User: I'm studying a three-helix minibinder modelled against an ankyrin repeat protein from Moumouvirus. These are the two chains.
Target: MDFANYYGSDSEILDWWLNSGLELKYTEKAMNLASQKGYINKLNWWLKSGLELKYTKEAFNFDCNERDKQIVIDWWNSSGLRNKKLIYF
Starting design: SRAAIRRAVKDVLDDVQNFLDNPKPGEDEPEVRLRKFKYLYKKVKKVVKLLTGKLKKQLKKLAKLIKKAIREQKKIVKAVRKATGLLNQ

Predicted structure:
Amino acid sequence: MDFANYYGSDSEILDWWLNSGLELKYTEKAMNLASQKGYINKLNWWLKSGLELKYTKEAFNFDCNERDKQIVIDWWNSSGLRNKKLIYF
Amino acid sequence: SRAAIRRAVKDVLDDVQNFLDNPKPGEDEPEVRLRKFKYLYKKVKKVVKLLTGKLKKQLKKLAKLIKKAIREQKKIVKAVRKATGLLNQ
């Protein structure tokens, strides 16, 4: 079962929040956790959201299988975000 | 009172956002997610009854999105249970 796919409904709710005009309170924990667990759909949501992206080196403390880990590493490399903070694996 | 209503709105929105962005350990399990979405749905619906105007319409939409998430999560739980039953054969 690919758990990343069932987060589609999460993205729709987050889209609702983004478009509502209501305050969206978030910290680095959101992206750190998505990275650690391999939630690629959630990482993509953040990248496309237009919001300030908040994350720390703890995003790279992976808690997922090796395949998902490599997918997330590739995601970070293609995103351009690592170079801005000089974060290397 | 208006103050009580505003606190209820803030409380339910905080609960939804925190679950989506910062699930506690174990809250990403399919059956736990289903129970959590059902709880959030009921909570949002109760708050909607206290509201009027634009905010009511916004939270009604949120409730509909959570209900959609419940339907999707039910399918995932059913699939996981079927797969587990096959492994026990």
How does the starting design sit?

Advisor: Helices 1 and 3 hold the target's two tryptophans. Binder Leu13 lies against target Trp16 and Trp17, Val16 and Gln17 against Trp17, and Leu59, Lys61, Leu62 and Leu65 against Trp16. Binder Leu20 reaches target Asp10, Ile13 and Leu14. Two salt bridges add charge pairing: binder Arg33 with target Asp10, and binder Lys68 with target Glu12. Everything here, poses and binding calls alike, comes from structure prediction; none of it has been measured.

User: First step: lysine 10 to glutamate, asparagine 22 to tyrosine and leucine 50 to lysine, together. Tighter or looser binding?

Advisor: Lys10, in helix 1, sits near target Lys25, a like charge. Asn22, in the loop after that helix, only grazes target Lys29, Ala30 and Leu33. Leu50, in helix 2, has no steady contact. Neither tighter nor looser, by prediction, so the template stays. Tyr22 gains a side-chain hydrogen bond to the backbone of target Thr27 and covers Lys29 and Ala30, while Glu10 and Lys50 touch nothing steadily. Binder Gln73 loses target Tyr6, which may offset the gain, but the three mutations can't be separated.

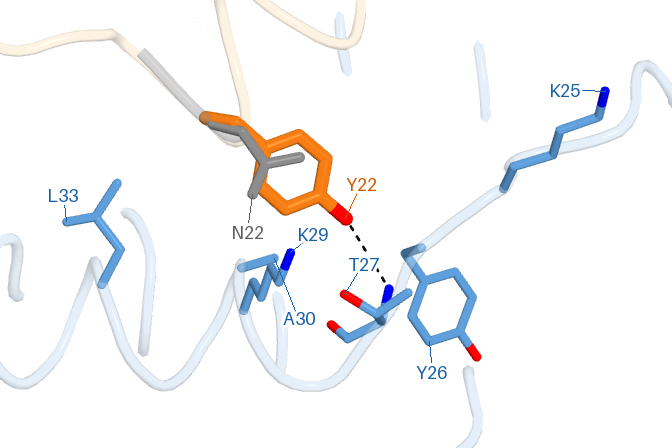
Asparagine 22 to tyrosine, old side chain gray and new one orange, near target residues Thr27, Lys29 and Ala30 in blue. The close-ups each come from a single predicted structure, whose polar contacts are dashed; some don't hold up in repeat predictions, and the text doesn't count them.

User: Would phenylalanine 37 to tyrosine hurt how this binder sticks to the target?

Advisor: Phe37, in helix 2, lightly touches target Asp10 and Ile13. Yes, it's predicted to hurt, and the template is unchanged. Tyr37 hydrogen-bonds to Asp10 and rests on Ile13, so locally it looks richer. Gln73 again loses Tyr6, but the contacts don't really explain the result.

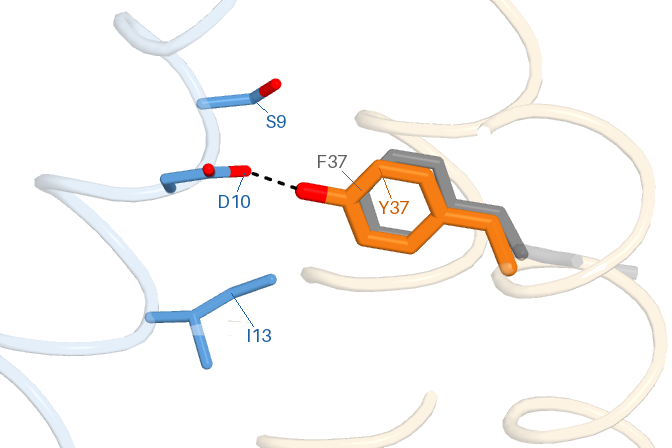
Phenylalanine 37 to tyrosine, with target residues Ser9, Asp10 and Ile13.

User: Any binding benefit from aspartate 11 to asparagine?

Advisor: Asp11 is in helix 1 and has no steady contact with the target. No benefit and no harm is expected, so we keep the template. Asn11 touches nothing either. Some contacts with target Tyr6 disappear elsewhere, from binder Asp28, Arg33 and Gln73, yet the prediction hardly moves. Removing a charge probably matters little where no target residue is near.

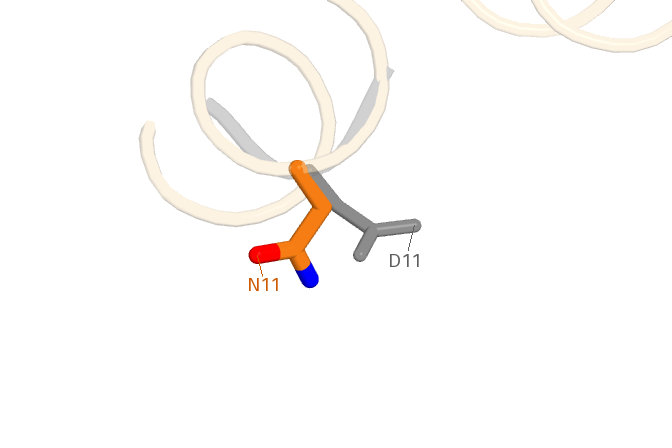
Aspartate 11 to asparagine, with no target residue close enough to draw.

User: I'd welcome your opinion on leucine 13 to alanine, aspartate 14 to serine and leucine 65 to methionine. Do they push the affinity up or down?

Advisor: Leu13 covers target Trp16 and Trp17 from helix 1. Leu65, in helix 3, lies against target Glu12, Ile13 and Trp16. Asp14 has no steady contact. Down, and by a lot, in the predictions; the template holds. The model no longer settles on a dependable arrangement of the two chains, so there are no new contacts to read. Alanine offers the tryptophans less greasy surface than leucine, which may contribute, but this step can't assign blame among the three.

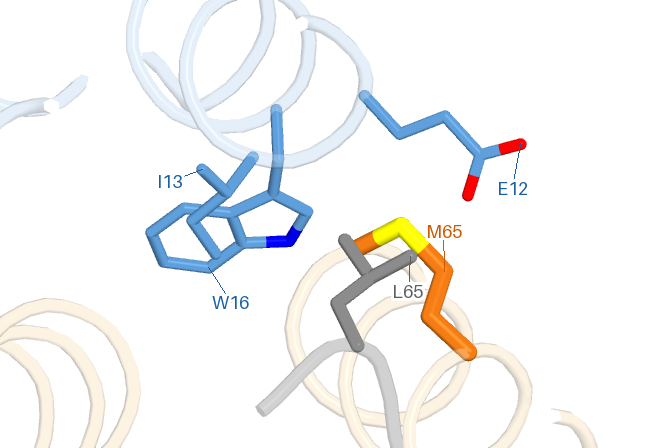
Leucine 65 to methionine, with target residues Glu12, Ile13 and Trp16.

User: Would ordering arginine 33 to isoleucine give me a better binder than I have now?

Advisor: Arg33, in helix 2, pairs its positive charge with target Asp10 and lies along target Tyr6 and Tyr7. No, a much worse binder is predicted, and the template stands. Here too the model finds no trustworthy pose. Isoleucine can't form a salt bridge, so losing the charge pairing with Asp10 is the likely reason.

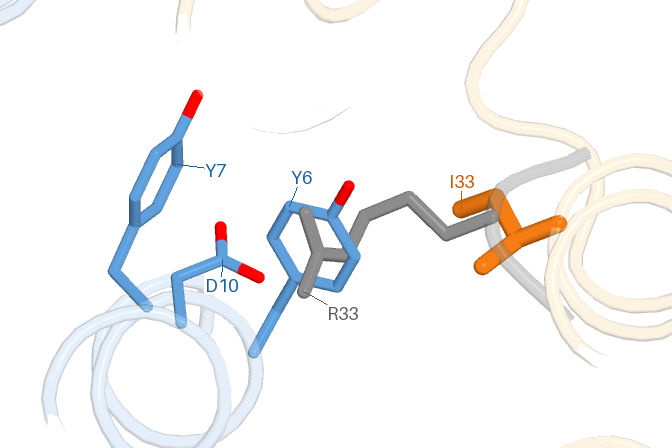
Arginine 33 to isoleucine, with target residues Tyr6, Tyr7 and Asp10.

User: Next, valine 16 to isoleucine, aspartate 21 to phenylalanine and phenylalanine 37 to tyrosine. Tighter or looser?

Advisor: Val16 sits on target Trp17, and Asp21, near the end of helix 1, rests against target Ala30. Phe37 has its light touch on Asp10 and Ile13. Neither, really, as modelled; the template remains. Ile16 keeps Trp17, Tyr37 again bonds to Asp10, and Phe21 spreads over target Leu14, Trp17, Leu24, Tyr26, Trp45 and Trp46. Against that, binder Leu20 loses Asp10 and its backbone hydrogen bond to Lys42. Those losses may cancel the new greasy contact.

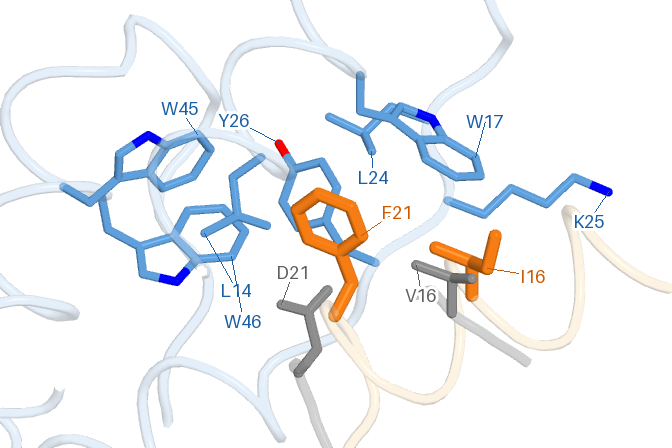
Valine 16 to isoleucine and aspartate 21 to phenylalanine, with target residues including Leu14, Trp17, Leu24 and Trp46.

User: Would valine 16 to isoleucine, aspartate 21 to leucine and glutamine 73 to leucine hurt how it sticks?

Advisor: The old residues at 16 and 21 are the ones just described; Gln73, in helix 3, lies against target Tyr6. No, it should help, and by a large predicted margin. All three mutations enter the template. Ile16 still covers Trp17, Leu73 still covers Tyr6, and Leu21 now meets target Leu14, Leu24 and Ala30. Swapping a charged and a polar side chain for greasy ones probably suits these surfaces, though the three can't be ranked.

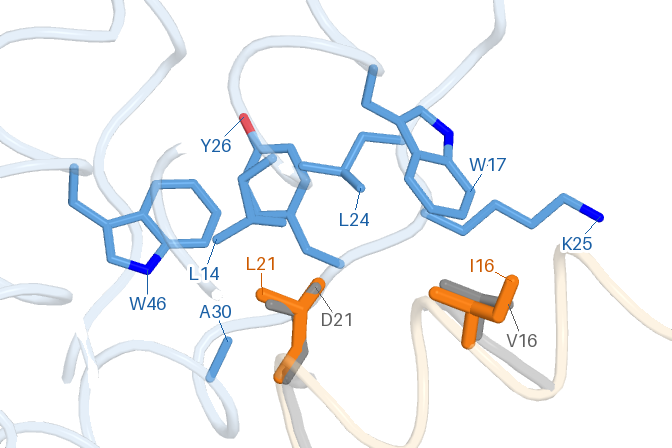
Valine 16 to isoleucine and aspartate 21 to leucine, with target residues including Leu14, Trp17, Leu24 and Ala30.

User: On that new template, any binding benefit from leucine 13 to serine?

Advisor: Leu13 still lies across target Trp16 and Trp17. None; it's predicted to be a serious liability, so the mutation is dropped. Ser13 keeps Trp17 but loses Trp16. This is a single mutation, so the drop belongs to position 13: a small polar side chain is likely a poor cover for tryptophan.

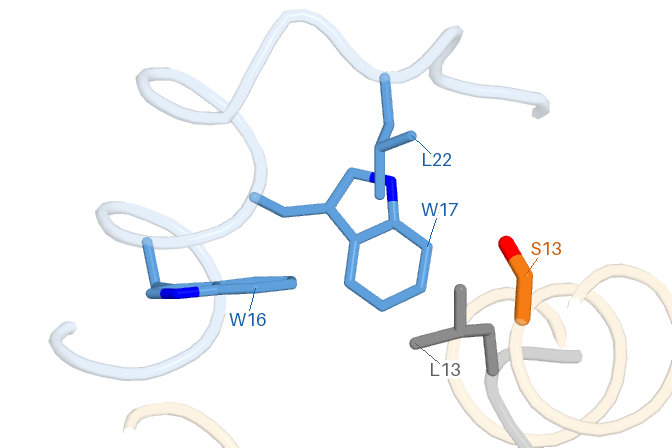
Leucine 13 to serine, with target residues Trp16, Trp17 and Leu22.

User: Isoleucine 16 to phenylalanine, leucine 20 to isoleucine and aspartate 28 to methionine: affinity up or down?

Advisor: Ile16 touches target Trp17. Leu20 touches Asp10, Ile13 and Leu14, and its backbone bonds to Lys42. Asp28, in the loop before helix 2, hydrogen-bonds to target Tyr39 and, through its backbone, to Tyr6. Down, the model expects, and the template stays put. Phe16 adds Ile13, and Ile20 keeps every contact. Met28 touches Tyr7 and Tyr39 but has neither hydrogen bond, a plausible cause that this trio can't prove.

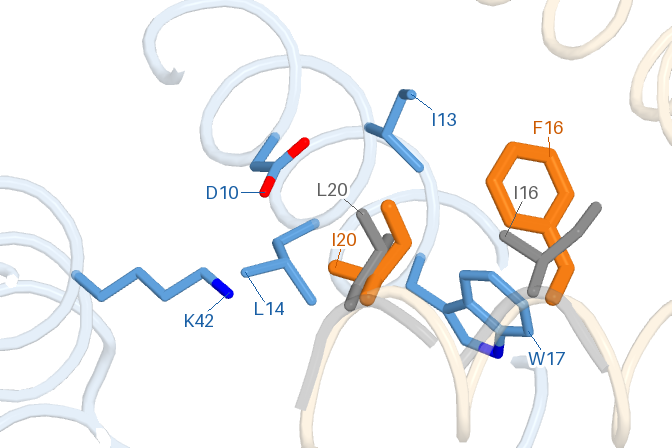
Isoleucine 16 to phenylalanine and leucine 20 to isoleucine, with target residues Asp10, Ile13, Leu14, Trp17 and Lys42.

User: Would ordering proline 23 to valine, phenylalanine 37 to aspartate and leucine 62 to isoleucine give me a better binder?

Advisor: Pro23, in the loop, touches target Leu33; Phe37 now rests on Ile13; Leu62, in helix 3, covers Trp16. No, a far worse binder is predicted, and the template is kept. Val23 and Ile62 hold their contacts, while Asp37 has none. A charged side chain is probably unwelcome beside greasy Ile13, though the step doesn't isolate it.

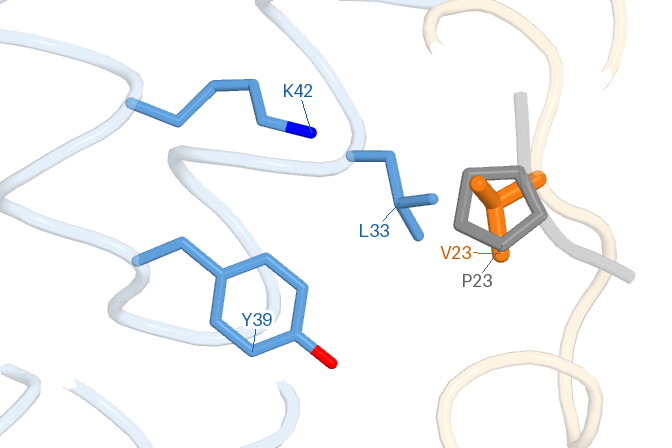
Proline 23 to valine, with target residues Leu33, Tyr39 and Lys42.

User: Valine 80 to proline: tighter or looser?

Advisor: Val80, late in helix 3, just reaches target Met1. Neither, by prediction, and the template carries on. Pro80 has no steady contact, and there was little there to lose.

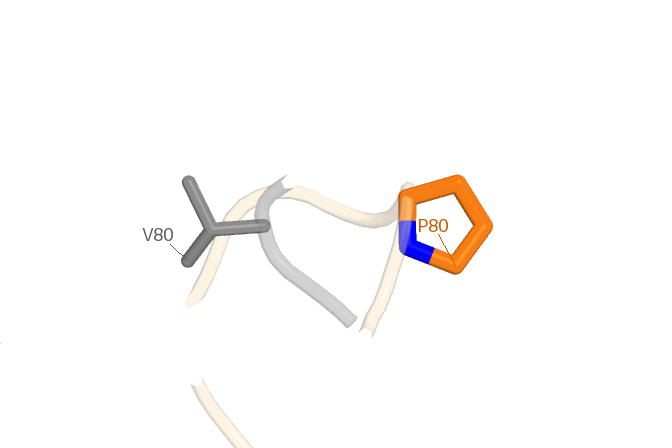
Valine 80 to proline, with no target residue close enough to draw.

User: Would leucine 20 to histidine hurt the binding?

Advisor: Leu20 has the contacts given before: Asp10, Ile13, Leu14 and the backbone bond to Lys42. Yes, it's predicted to hurt badly, so the template keeps its leucine. His20 gains a hydrogen bond to Asp10 and still touches Ile13 and Leu14, but the bond to Lys42 is gone. A more polar ring probably suits those two greasy residues less well.

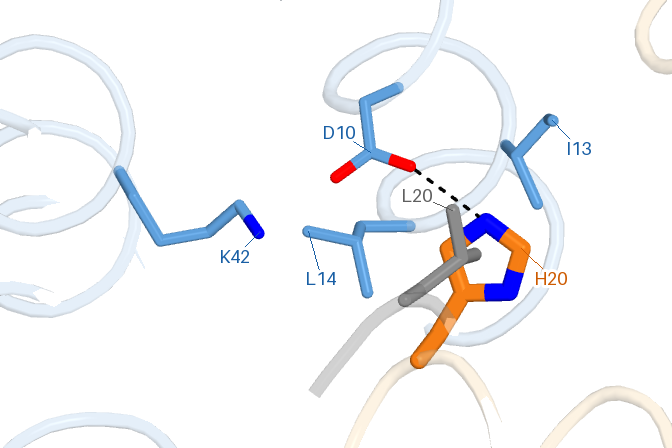
Leucine 20 to histidine, with target residues Asp10, Ile13, Leu14 and Lys42.

User: Any benefit from proline 23 to glutamate, proline 30 to valine and lysine 68 to tryptophan?

Advisor: Pro23 touches Leu33, Pro30 at the start of helix 2 touches target Phe3 and Tyr6, and Lys68 in helix 3 has its salt bridge with Glu12. None; together they are a large predicted liability, and the template is untouched. Glu23 comes near Asp10, a like charge, Val30 only grazes Phe3, and Trp68 covers Gly8, Ser9 and Glu12 without the salt bridge. The charge changes look unfavorable, but the blame is shared.

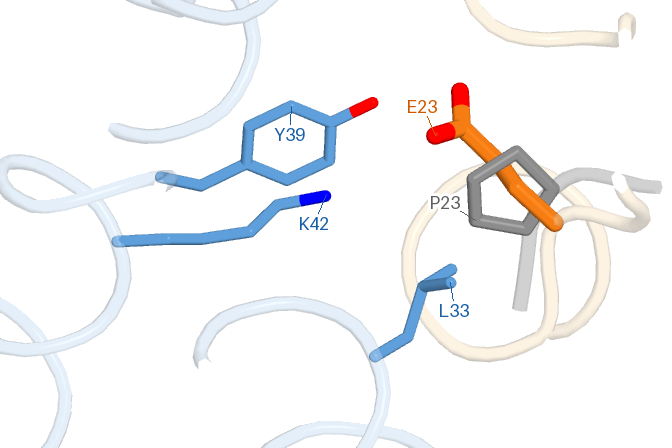
Proline 23 to glutamate, with target residues Leu33, Tyr39 and Lys42.

User: Does glutamine 17 to tyrosine push the affinity up or down?

Advisor: Gln17, in helix 1, touches target Trp17 and Lys25, and its side chain bonds to Lys25's backbone. Down, steeply, in the model; the template keeps glutamine. Oddly, Tyr17 retains all of that and adds Tyr26. Binder Leu21 loses Leu24 and Ile76 loses Tyr6, but the contacts alone don't account for so large a drop.

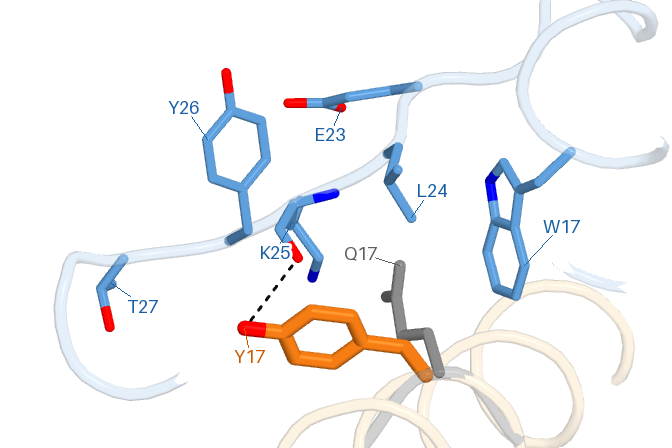
Glutamine 17 to tyrosine, with target residues including Trp17, Lys25 and Tyr26.

User: Would ordering glutamine 58 to glutamate, isoleucine 66 to tyrosine and leucine 73 to histidine give me a better binder?

Advisor: All three are in helix 3. Gln58 bonds through its backbone to Trp16 and through its side chain to the backbone of Ser20; Ile66 skims Ile13; Leu73 covers Tyr6. No, an equivalent binder is expected, so the template stays. Glu58 loses the Ser20 bond and His73 loses Tyr6, while Tyr66 settles on Ile13. Gains and losses may balance.

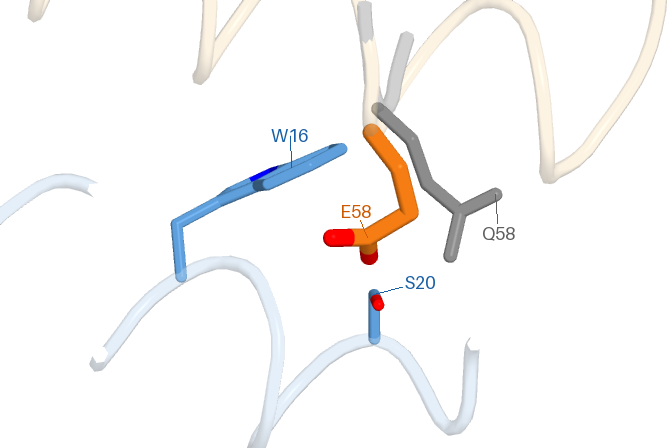
Glutamine 58 to glutamate, with target residues Trp16 and Ser20.

User: Leucine 13 to isoleucine, proline 23 to tryptophan and glutamate 72 to tyrosine: tighter or looser?

Advisor: Leu13 covers both tryptophans, Pro23 touches Leu33, and Glu72, in helix 3, has no steady contact in this template. Much looser, by prediction, and the template is retained. Ile13 keeps Trp17 and meets Leu22 but loses Trp16; Trp23 adds Tyr39; Tyr72 touches nothing steadily. Losing Trp16 may matter, though the trio hides which mutation costs most.

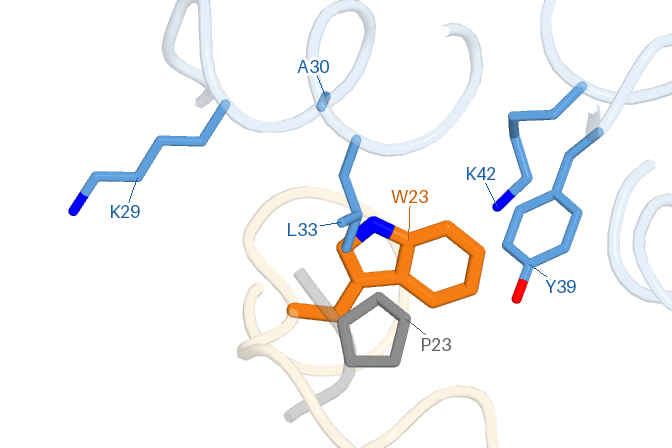
Proline 23 to tryptophan, with target residues including Ala30, Leu33 and Tyr39.

User: Would leucine 13 to arginine, glutamine 17 to histidine and glutamine 58 to arginine hurt?

Advisor: These three hold the contacts already described: the two tryptophans, Trp17 with Lys25, and Trp16 with Ser20. Yes, they're predicted to hurt, and the template is kept. Arg13 bonds to Glu23's backbone and touches Leu22, but its side chain no longer covers the tryptophans. His17 loses Lys25, and Arg58 loses Ser20. A charged side chain is probably a poor match for the tryptophan pair, with the others possibly adding to the cost.

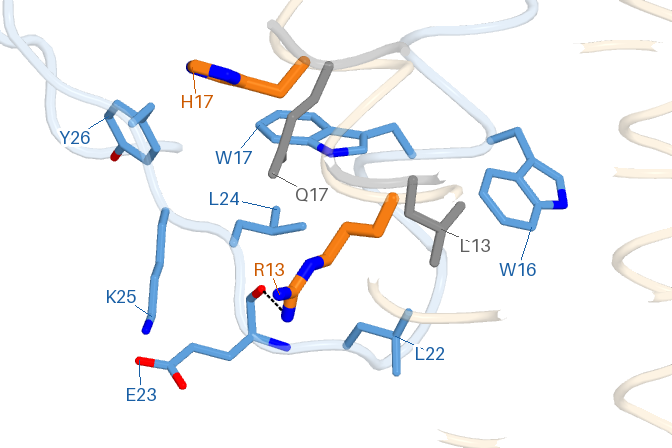
Leucine 13 to arginine and glutamine 17 to histidine, with target residues including Trp16, Trp17, Glu23 and Lys25.

User: Any benefit from asparagine 22 to tyrosine, this time alone on the current template?

Advisor: Asn22 still only grazes Lys29, Ala30 and Leu33. Yes, a plain predicted benefit, and the mutation joins the template. Tyr22 bonds through its side chain to Thr27's backbone and lies against Lys29 and Ala30. The larger aromatic side chain, which can also hydrogen-bond, probably uses this spot better than asparagine. Here the gain belongs to this mutation alone.

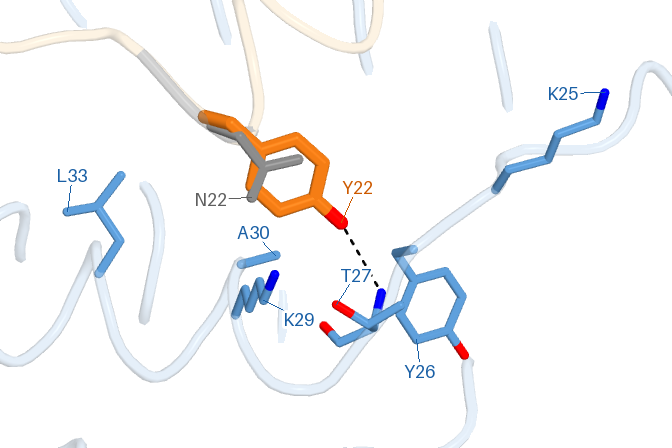
Asparagine 22 to tyrosine on the later template, with target residues Thr27, Lys29 and Ala30.

User: Where does that leave the design?

Advisor: The last template is the best overall, predicted to bind far better than the start. It carries isoleucine 16, leucine 21, tyrosine 22 and leucine 73.
Final design: SRAAIRRAVKDVLDDIQNFLLYPKPGEDEPEVRLRKFKYLYKKVKKVVKLLTGKLKKQLKKLAKLIKKAIRELKKIVKAVRKATGLLNQ

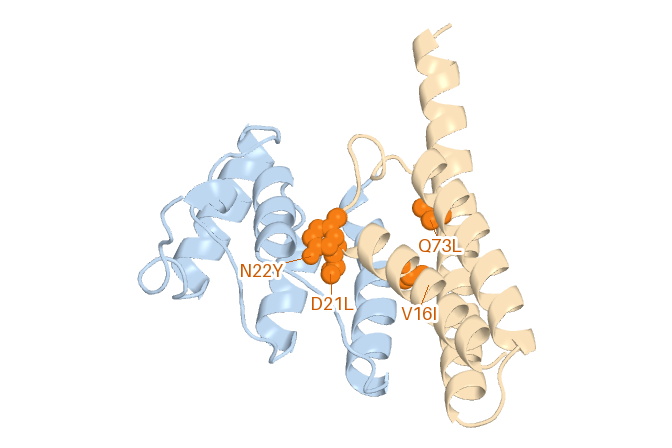
The whole final complex, target pale blue and binder pale orange, with the four changed side chains as orange spheres.

User: So what does this target want from a binder?

Advisor: The predictions favor a greasy helix 1 against the target's tryptophans. Leucine at 13 is the clearest need: serine alone is costly, and alanine, isoleucine and arginine all sit in losing combinations. Leucine at 20 beats histidine, and isoleucine at 16 and leucine at 21 belong to the most improved trio. Position 17 favors glutamine; tyrosine fails there despite good contacts, so a bigger aromatic isn't always better.

At 22, by contrast, tyrosine helps by itself. Arginine 33 should stay, to pair with Asp10, and lysine 68 probably should too, facing Glu12. Phenylalanine at 37 is favored over tyrosine, and aspartate there looks risky. Proline 23 is best left alone, since every replacement falls in a losing group, though none is tested singly. Leucine at 73 is promising but unproven, as histidine in a mixed step costs nothing overall.

Avoid polar or charged side chains facing the tryptophans, Ile13 or Leu14, and avoid breaking the salt bridges. Positions 11 and 80 seem tolerant of the single changes tried, so they offer little leverage.